User: The target is an antitermination protein from Enterobacterales: MHDMYEVLDRWGAWAAADNSGVDWQPIAAGFKGLLPHGKKIRLQCDDDEGIMIDGCVARLYKYKPDEYELIIAHFVIGISLRSIAKRRRCSDGTIRKQLQTALGFINGVMYMLK

The starting design is an 81-residue minibinder: SIVKRIIDTFKIIIPILHVILADLFSQFPKALAIVQSGKASKADKENHERIKRDQKFYMSLLHKTIPAKLENRVIYDALNQ

Computed backbone of the complex, before any changes:
């Protein structure tokens, strides 16, 4: 609600942690060109909160798949907004506006679920 | 090309994962609320844990699939000039 970026940052840290037992080493090797270096330790939400937030984030996929990809790429994978903008060939301002729209949508879904 | 086939495969898999996750998520808030009520049976607690475990599994698979799609899309765009 009041800081959706921080909420998703904690969710993203939780989602990025190896909590599922899924090992995708070949896929992970394909990702290393996209991952930032020198990431700091981030606070994580608990499993029940993480799953609730993830379900709300997933609702974005059906209506705004590009914004859904932005959320996953930025918060879970850790790709900078500037790097995403560069790959999508748009301005940083465009990506930041799309992020704010996505945060508002997710906040609205979370509010409807309490 | 092989890169295009990989991209096309992800286009099929990602919607399927979202359907599975949507079904699990339709159940999760109710299952959590029952556990939080203090009235949950052993079966209710096991159901909450099952939904949570399954949702985490498919969520992790989906989150790893998205970056793989992005990587191959960049390669595909480069090859198509």
């Amino acid at each position: 609600m009041h800081d959706m970026y921080e909420v998703l940052d904690r969710w993203g840290a939780w989602a990025a942690a190896d909590n599922s037992g899924v090992d995708w080493q070949p896929i992970a090797a394909g990702f290393k060109g996209l991952l930032p270096h020198g990431k700091k330790i981030r606070l994580q939400c608990d499993d029940d909160e993480g799953i609730m937030i993830d379900g709300c984030v997933a609702r974005l996929y059906k209506y705004k798949p590009d914004e859904y990809e932005l959320i996953i790429a930025h918060f879970v994978i850790g790709i900078s907004l500037r790097s995403i903008a560069k790959r999508r060939r748009c301005s940083d301002g465009t990506i930041r506006k799309q992020l704010q729209t996505a945060l508002g949508f997710i906040n609205g879904v979370m509010y409807m679920l309490k | 090309s092989i890169v295009k086939r990989i991209i096309d495969t992800f286009k099929i898999i990602i919607p399927i994962l979202h359907v599975i996750l949507a079904d699990l998520f339709s159940q999760f808030p109710k299952a959590l609320a029952i556990v939080q009520s203090g009235k949950a049976s052993k079966a209710d607690k096991e159901n909450h844990e099952r939904i949570k475990r399954d949702q985490k599994f498919y969520m992790s698979l989906l989150h790893k699939t998205i970056p793989a799609k992005l990587e191959n899309r960049v390669i595909y765009d480069a090859l198509n000039q």

Where does it sit?

Advisor: Two binder helices lie against a mostly helical site. Helix 1 meets target D48, I51, M52, Y61 and Y68. Helix 2 runs past the target's acidic D47, D48, D54 and E69 and its nonpolar W14, I72, V76 and I77. All structures and binding outcomes here are computed predictions, and none comes from an experiment.

User: What does the first step, F28->N in the binder, do?

Advisor: Predicted affinity decreases sharply. F28, on helix 1, rests against target D48, I51 and M52. The asparagine variant has no reliable pose, so lost packing is only a plausible cause. The start remains the current lead.

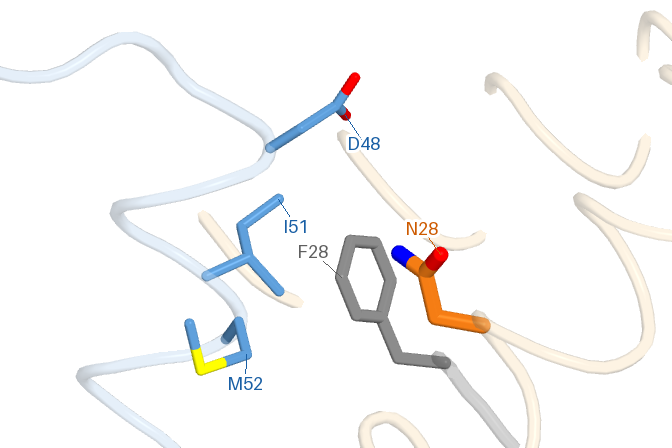
F28->N beside target D48, I51 and M52, with the old side chain gray, the new one orange and target residues blue. Throughout, dashed lines are the polar contacts of just the one model drawn; the description keeps to bonds found in a majority of the models.

User: And E71->H?

Advisor: It is computed to be unfavorable, so E71 stays. This helix 2 glutamate touches target G30. The histidine variant cannot be placed with confidence, which leaves the cause unclear.

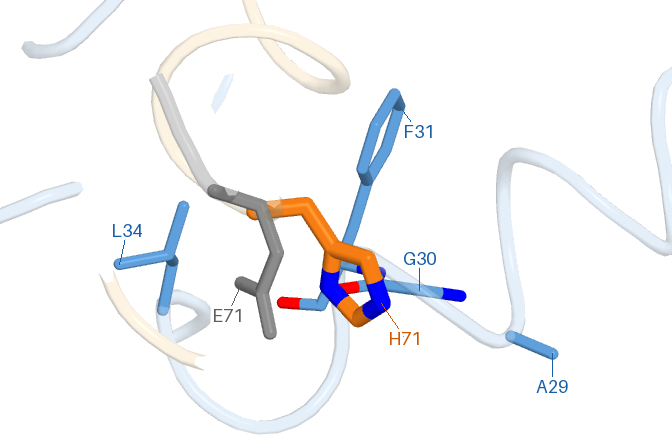
E71->H laid onto the earlier pose, near target G30 and F31.

User: What about F28->H?

Advisor: Predicted affinity increases greatly, making this the current lead. H28 gives up target M52 but still packs against D48 and I51, and adds a hydrogen bond to D48. Histidine probably suits this partly acidic spot by combining a ring with a donor, whereas phenylalanine and asparagine each offer only one. Elsewhere, binder Q55 gains a hydrogen bond to target D54 and binder R73 a salt bridge to target D66, while binder K52 loses its bridge to D48.

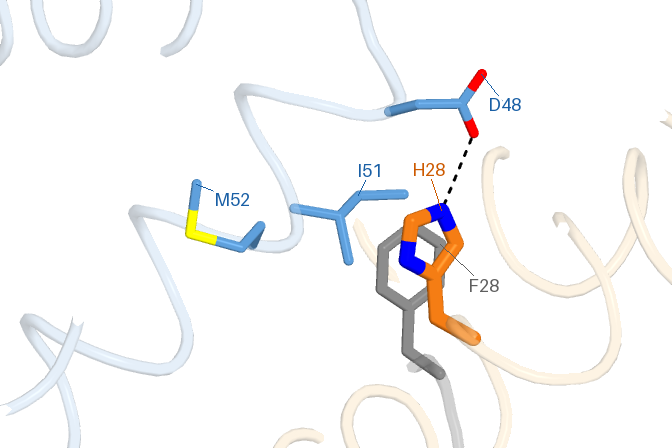
F28->H with target D48, I51 and M52.

User: How does K64->V fare?

Advisor: Predicted affinity decreases, and K64 is kept. On helix 2, lysine lies against target W24, while valine touches both W24 and I27. The contacts do not explain the decline, though removing a positive charge near an acidic site may contribute.

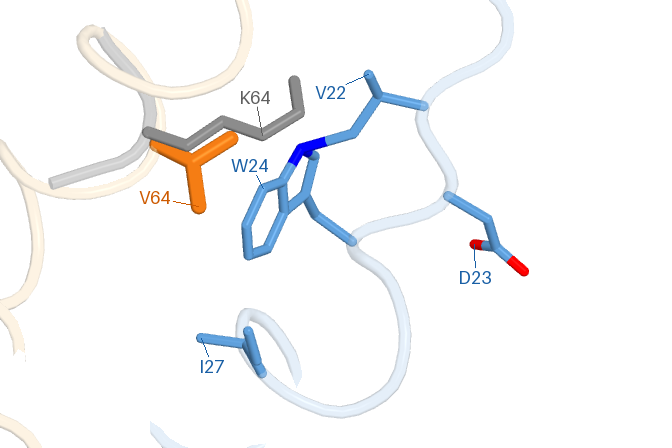
K64->V with target V22, D23, W24 and I27.

User: What happens with H28->Y?

Advisor: The edit is computed to be strongly unfavorable. H28 hydrogen-bonds to target D48, and with tyrosine no dependable pose emerges. Tyrosine also has a ring and a donor, so histidine's shorter reach may be what matters. H28 stays.

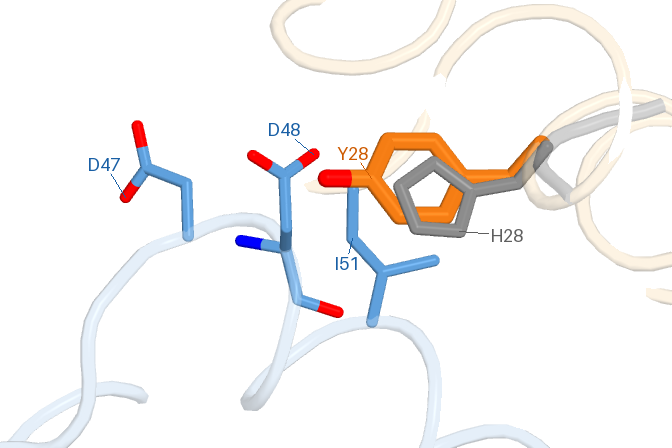
H28->Y laid onto the earlier pose, near target D47, D48 and I51.

User: And E71->L?

Advisor: Predicted affinity decreases steeply, so the edit is dropped. In the current lead, E71 forms a salt bridge with target R87. Leucine cannot do that, and its variant's placement is uncertain. Histidine fared poorly before this bridge appeared, however, so the bridge is at most part of the explanation.

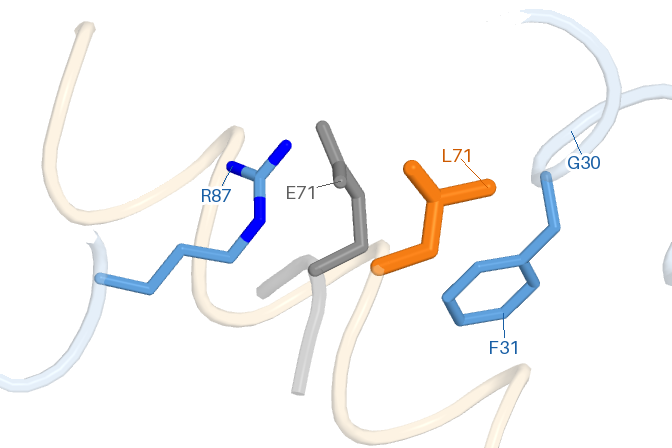
E71->L with target G30, F31 and R87.

User: What does P29->R do?

Advisor: It is computed to be favorable and joins H28 in the current lead. P29 has no consistent target contact, and arginine only grazes target L113. Binder F57 also gains contact with target V22. Removing a proline from helix 1 or adding positive charge could help, but this step cannot separate the two.

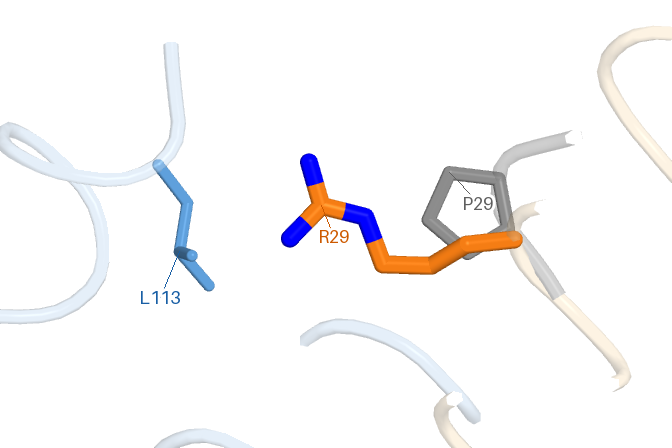
P29->R with target L113.

User: How about I14->Y?

Advisor: There is a large decrease in predicted affinity. I14, on helix 1, leans on target Y61, and the tyrosine variant yields no trustworthy pose. The larger, more polar side chain may fit poorly, and I14 is retained.

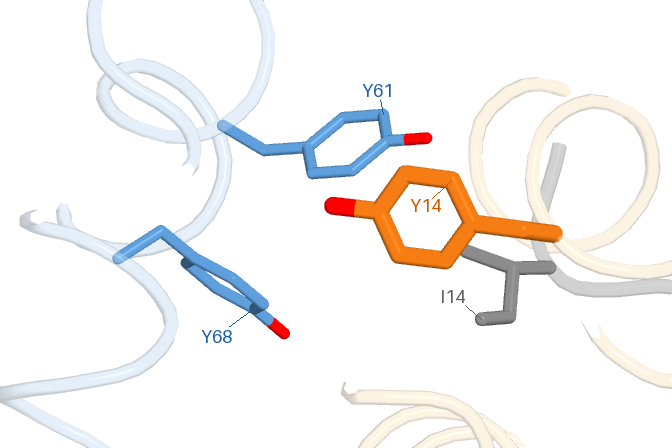
I14->Y laid onto the earlier pose, near target Y61 and Y68.

User: And M59->W?

Advisor: This step is computed to be highly unfavorable, so M59 stays. From helix 2, methionine nestles against target W14, A15 and D54. Tryptophan reaches V22, V57 and A58 and hydrogen-bonds to D54, but the binder shifts, and its H18 loses target Y61 and Y68. The bulky ring seems to win local contacts at the expense of the wider fit.

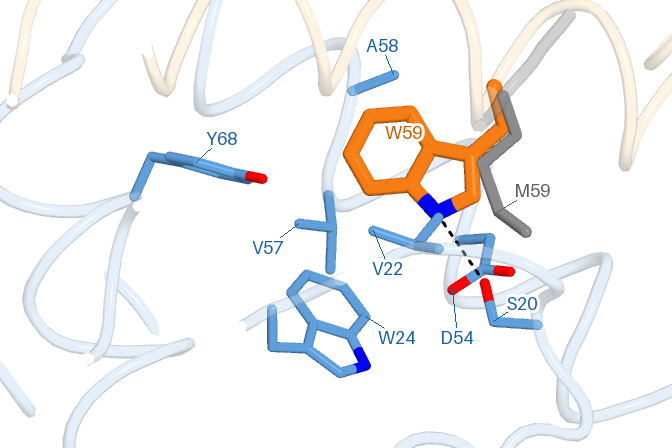
M59->W with the old binder laid onto the new pose, near target V22, D54, V57 and A58.

User: What follows from K52->V?

Advisor: Predicted affinity decreases, and the current lead stands. Both side chains reach from helix 2 to target D47 and I51. With the partners unchanged, the likely cost is the loss of positive charge beside target D47 and D48.

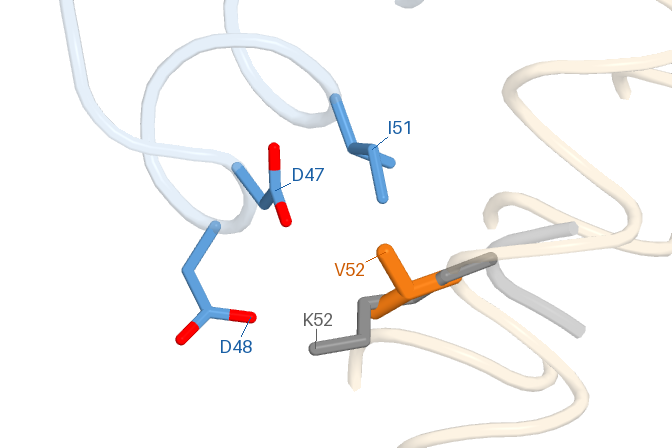
K52->V with target D47, D48 and I51.

User: What about K69->R?

Advisor: It is computed to be very unfavorable and is not kept. Binder K69, on helix 2, makes a salt bridge with target E69, while the arginine variant has no convincing pose. Since the charge is conserved, side-chain shape may be responsible.

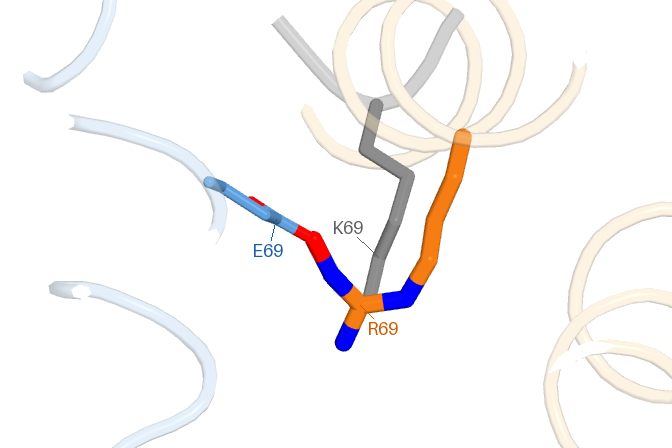
K69->R with target E69.

User: And P67->K?

Advisor: Predicted affinity increases, and K67 enters the current lead. Proline touches target I27 and I77, and lysine keeps only I77. The binder repositions, bringing its K56 to target D18, its L70 to target E69, and its S60 into a hydrogen bond with target N19. Binder F57 loses target V22, and binder E71 its bridge to target R87. The gain may come from relieving helix 2 of a proline, which lacks the backbone NH used in helical hydrogen bonding.

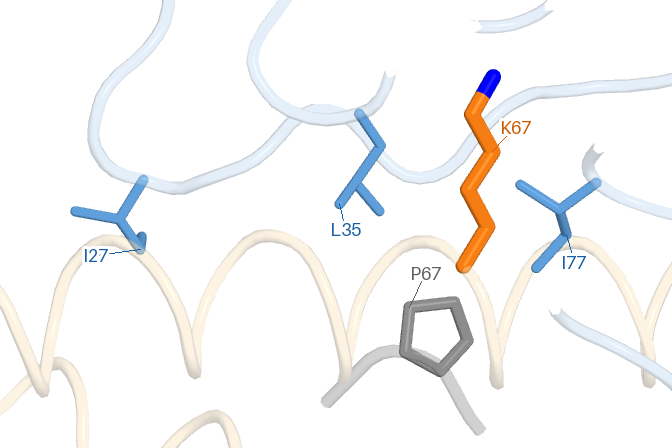
P67->K with target I27, L35 and I77.

User: How does L32->M compare?

Advisor: Predicted affinity is about the same, so L32 remains. Either helix 1 side chain sits against target D48, suggesting that similar nonpolar bulk suffices. Binder K52 regains its salt bridge to D48 without evident benefit.

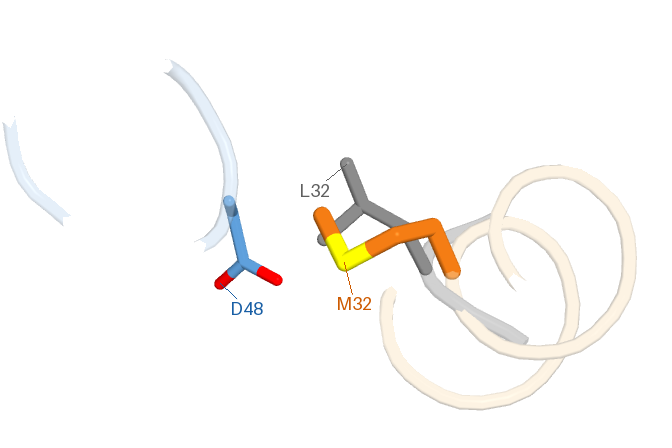
L32->M with target D48.

User: What does A68->E do?

Advisor: It is computed to be roughly neutral and is left out. Neither residue at this helix 2 position holds a lasting target contact. Binder K56 loses packing with target D18 and D47, and binder S60 its hydrogen bond to target N19, apparently at little cost.

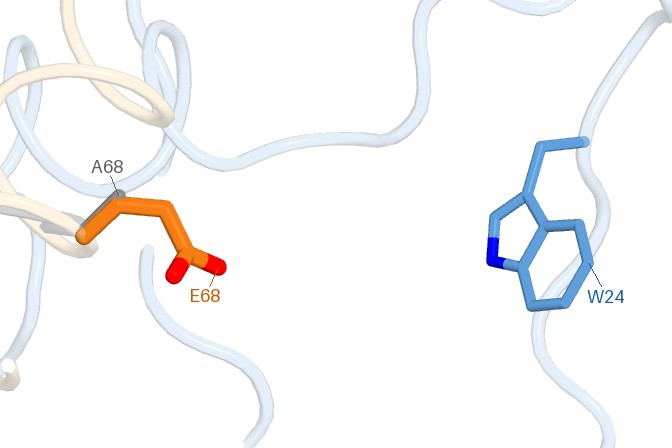
A68->E with target W24.

User: What about I14->Y on the current lead?

Advisor: Predicted affinity again decreases sharply, and I14 stays. This time there is a pose, in which tyrosine touches target Y61 and Y68 while isoleucine touches only Y61, and binder K52 bridges to target D48. These added contacts do not account for the loss.

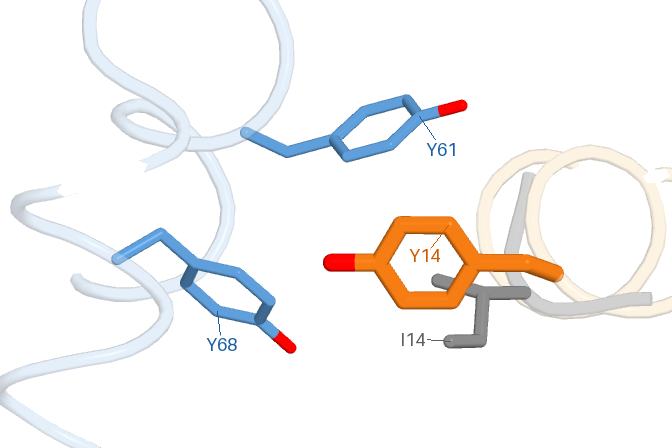
I14->Y with target Y61 and Y68.

User: And F57->Y?

Advisor: Predicted affinity hardly moves, so F57 is kept. On helix 2 it has no stable partner, and tyrosine merely brushes target V22. Binder K64 gains a salt bridge to target D18, perhaps offsetting the lost packing of binder K56 on D18 and the lost bond from binder S60 to target N19.

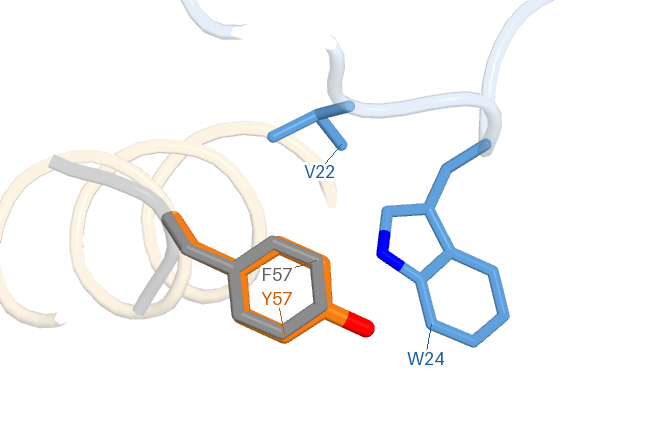
F57->Y with target V22 and W24.

User: How does V74->I fare?

Advisor: The edit is computed to be about neutral and is not carried forward. Valine just reaches target R87, while isoleucine lies against both L35 and R87. Binder contacts around target N19 also rearrange. Extra packing at this edge seems to add little.

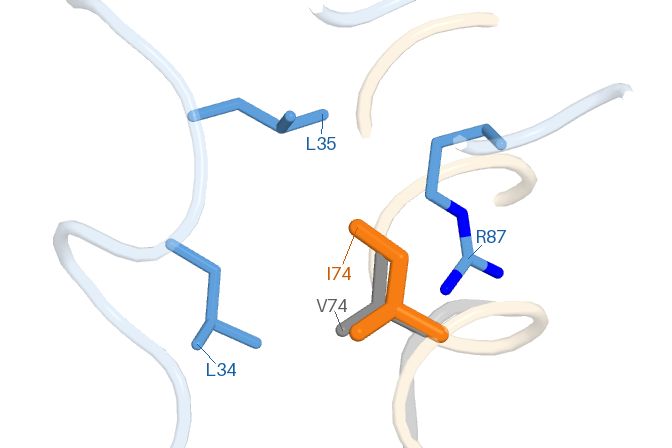
V74->I with target L34, L35 and R87.

User: Which design is best overall?

Advisor: The one carrying F28->H, P29->R and P67->K. Its predicted affinity is far above the start's, and its interface is modelled with confidence.

Its sequence is: SIVKRIIDTFKIIIPILHVILADLFSQHRKALAIVQSGKASKADKENHERIKRDQKFYMSLLHKTIKAKLENRVIYDALNQ

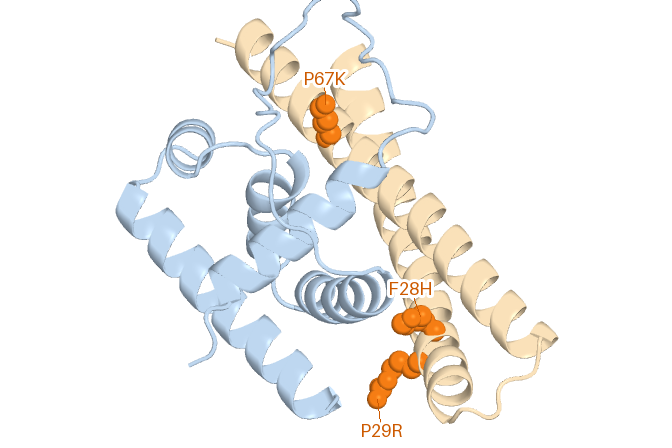
The final complex, with the target pale blue, the binder pale orange and the changed side chains H28, R29 and K67 as orange spheres.

User: What does this target want from a binder?

Advisor: The predictions favor a compact ring with a hydrogen-bond donor at binder position 28, where histidine meets target D48 and I51. They also favor lysine at binder positions 52, 64 and 69, and arginine at 29 and lysine at 67 over the helical prolines. For nonpolar packing, they prefer moderate size: binder I14 against target Y61, and binder M59 against target W14 and A15.

Binder H18, F25, H63 and I66 supply further packing, and H48, Q55, K56 and S60 polar contacts, though no edit tests them. Positions 32, 57, 68 and 74 each tolerate the one replacement tried.

The predictions argue against tyrosine at 14 or 28, asparagine at 28, tryptophan at 59, valine at 52 or 64, arginine at 69, and histidine or leucine at 71. Touching more of the target does not by itself raise predicted affinity.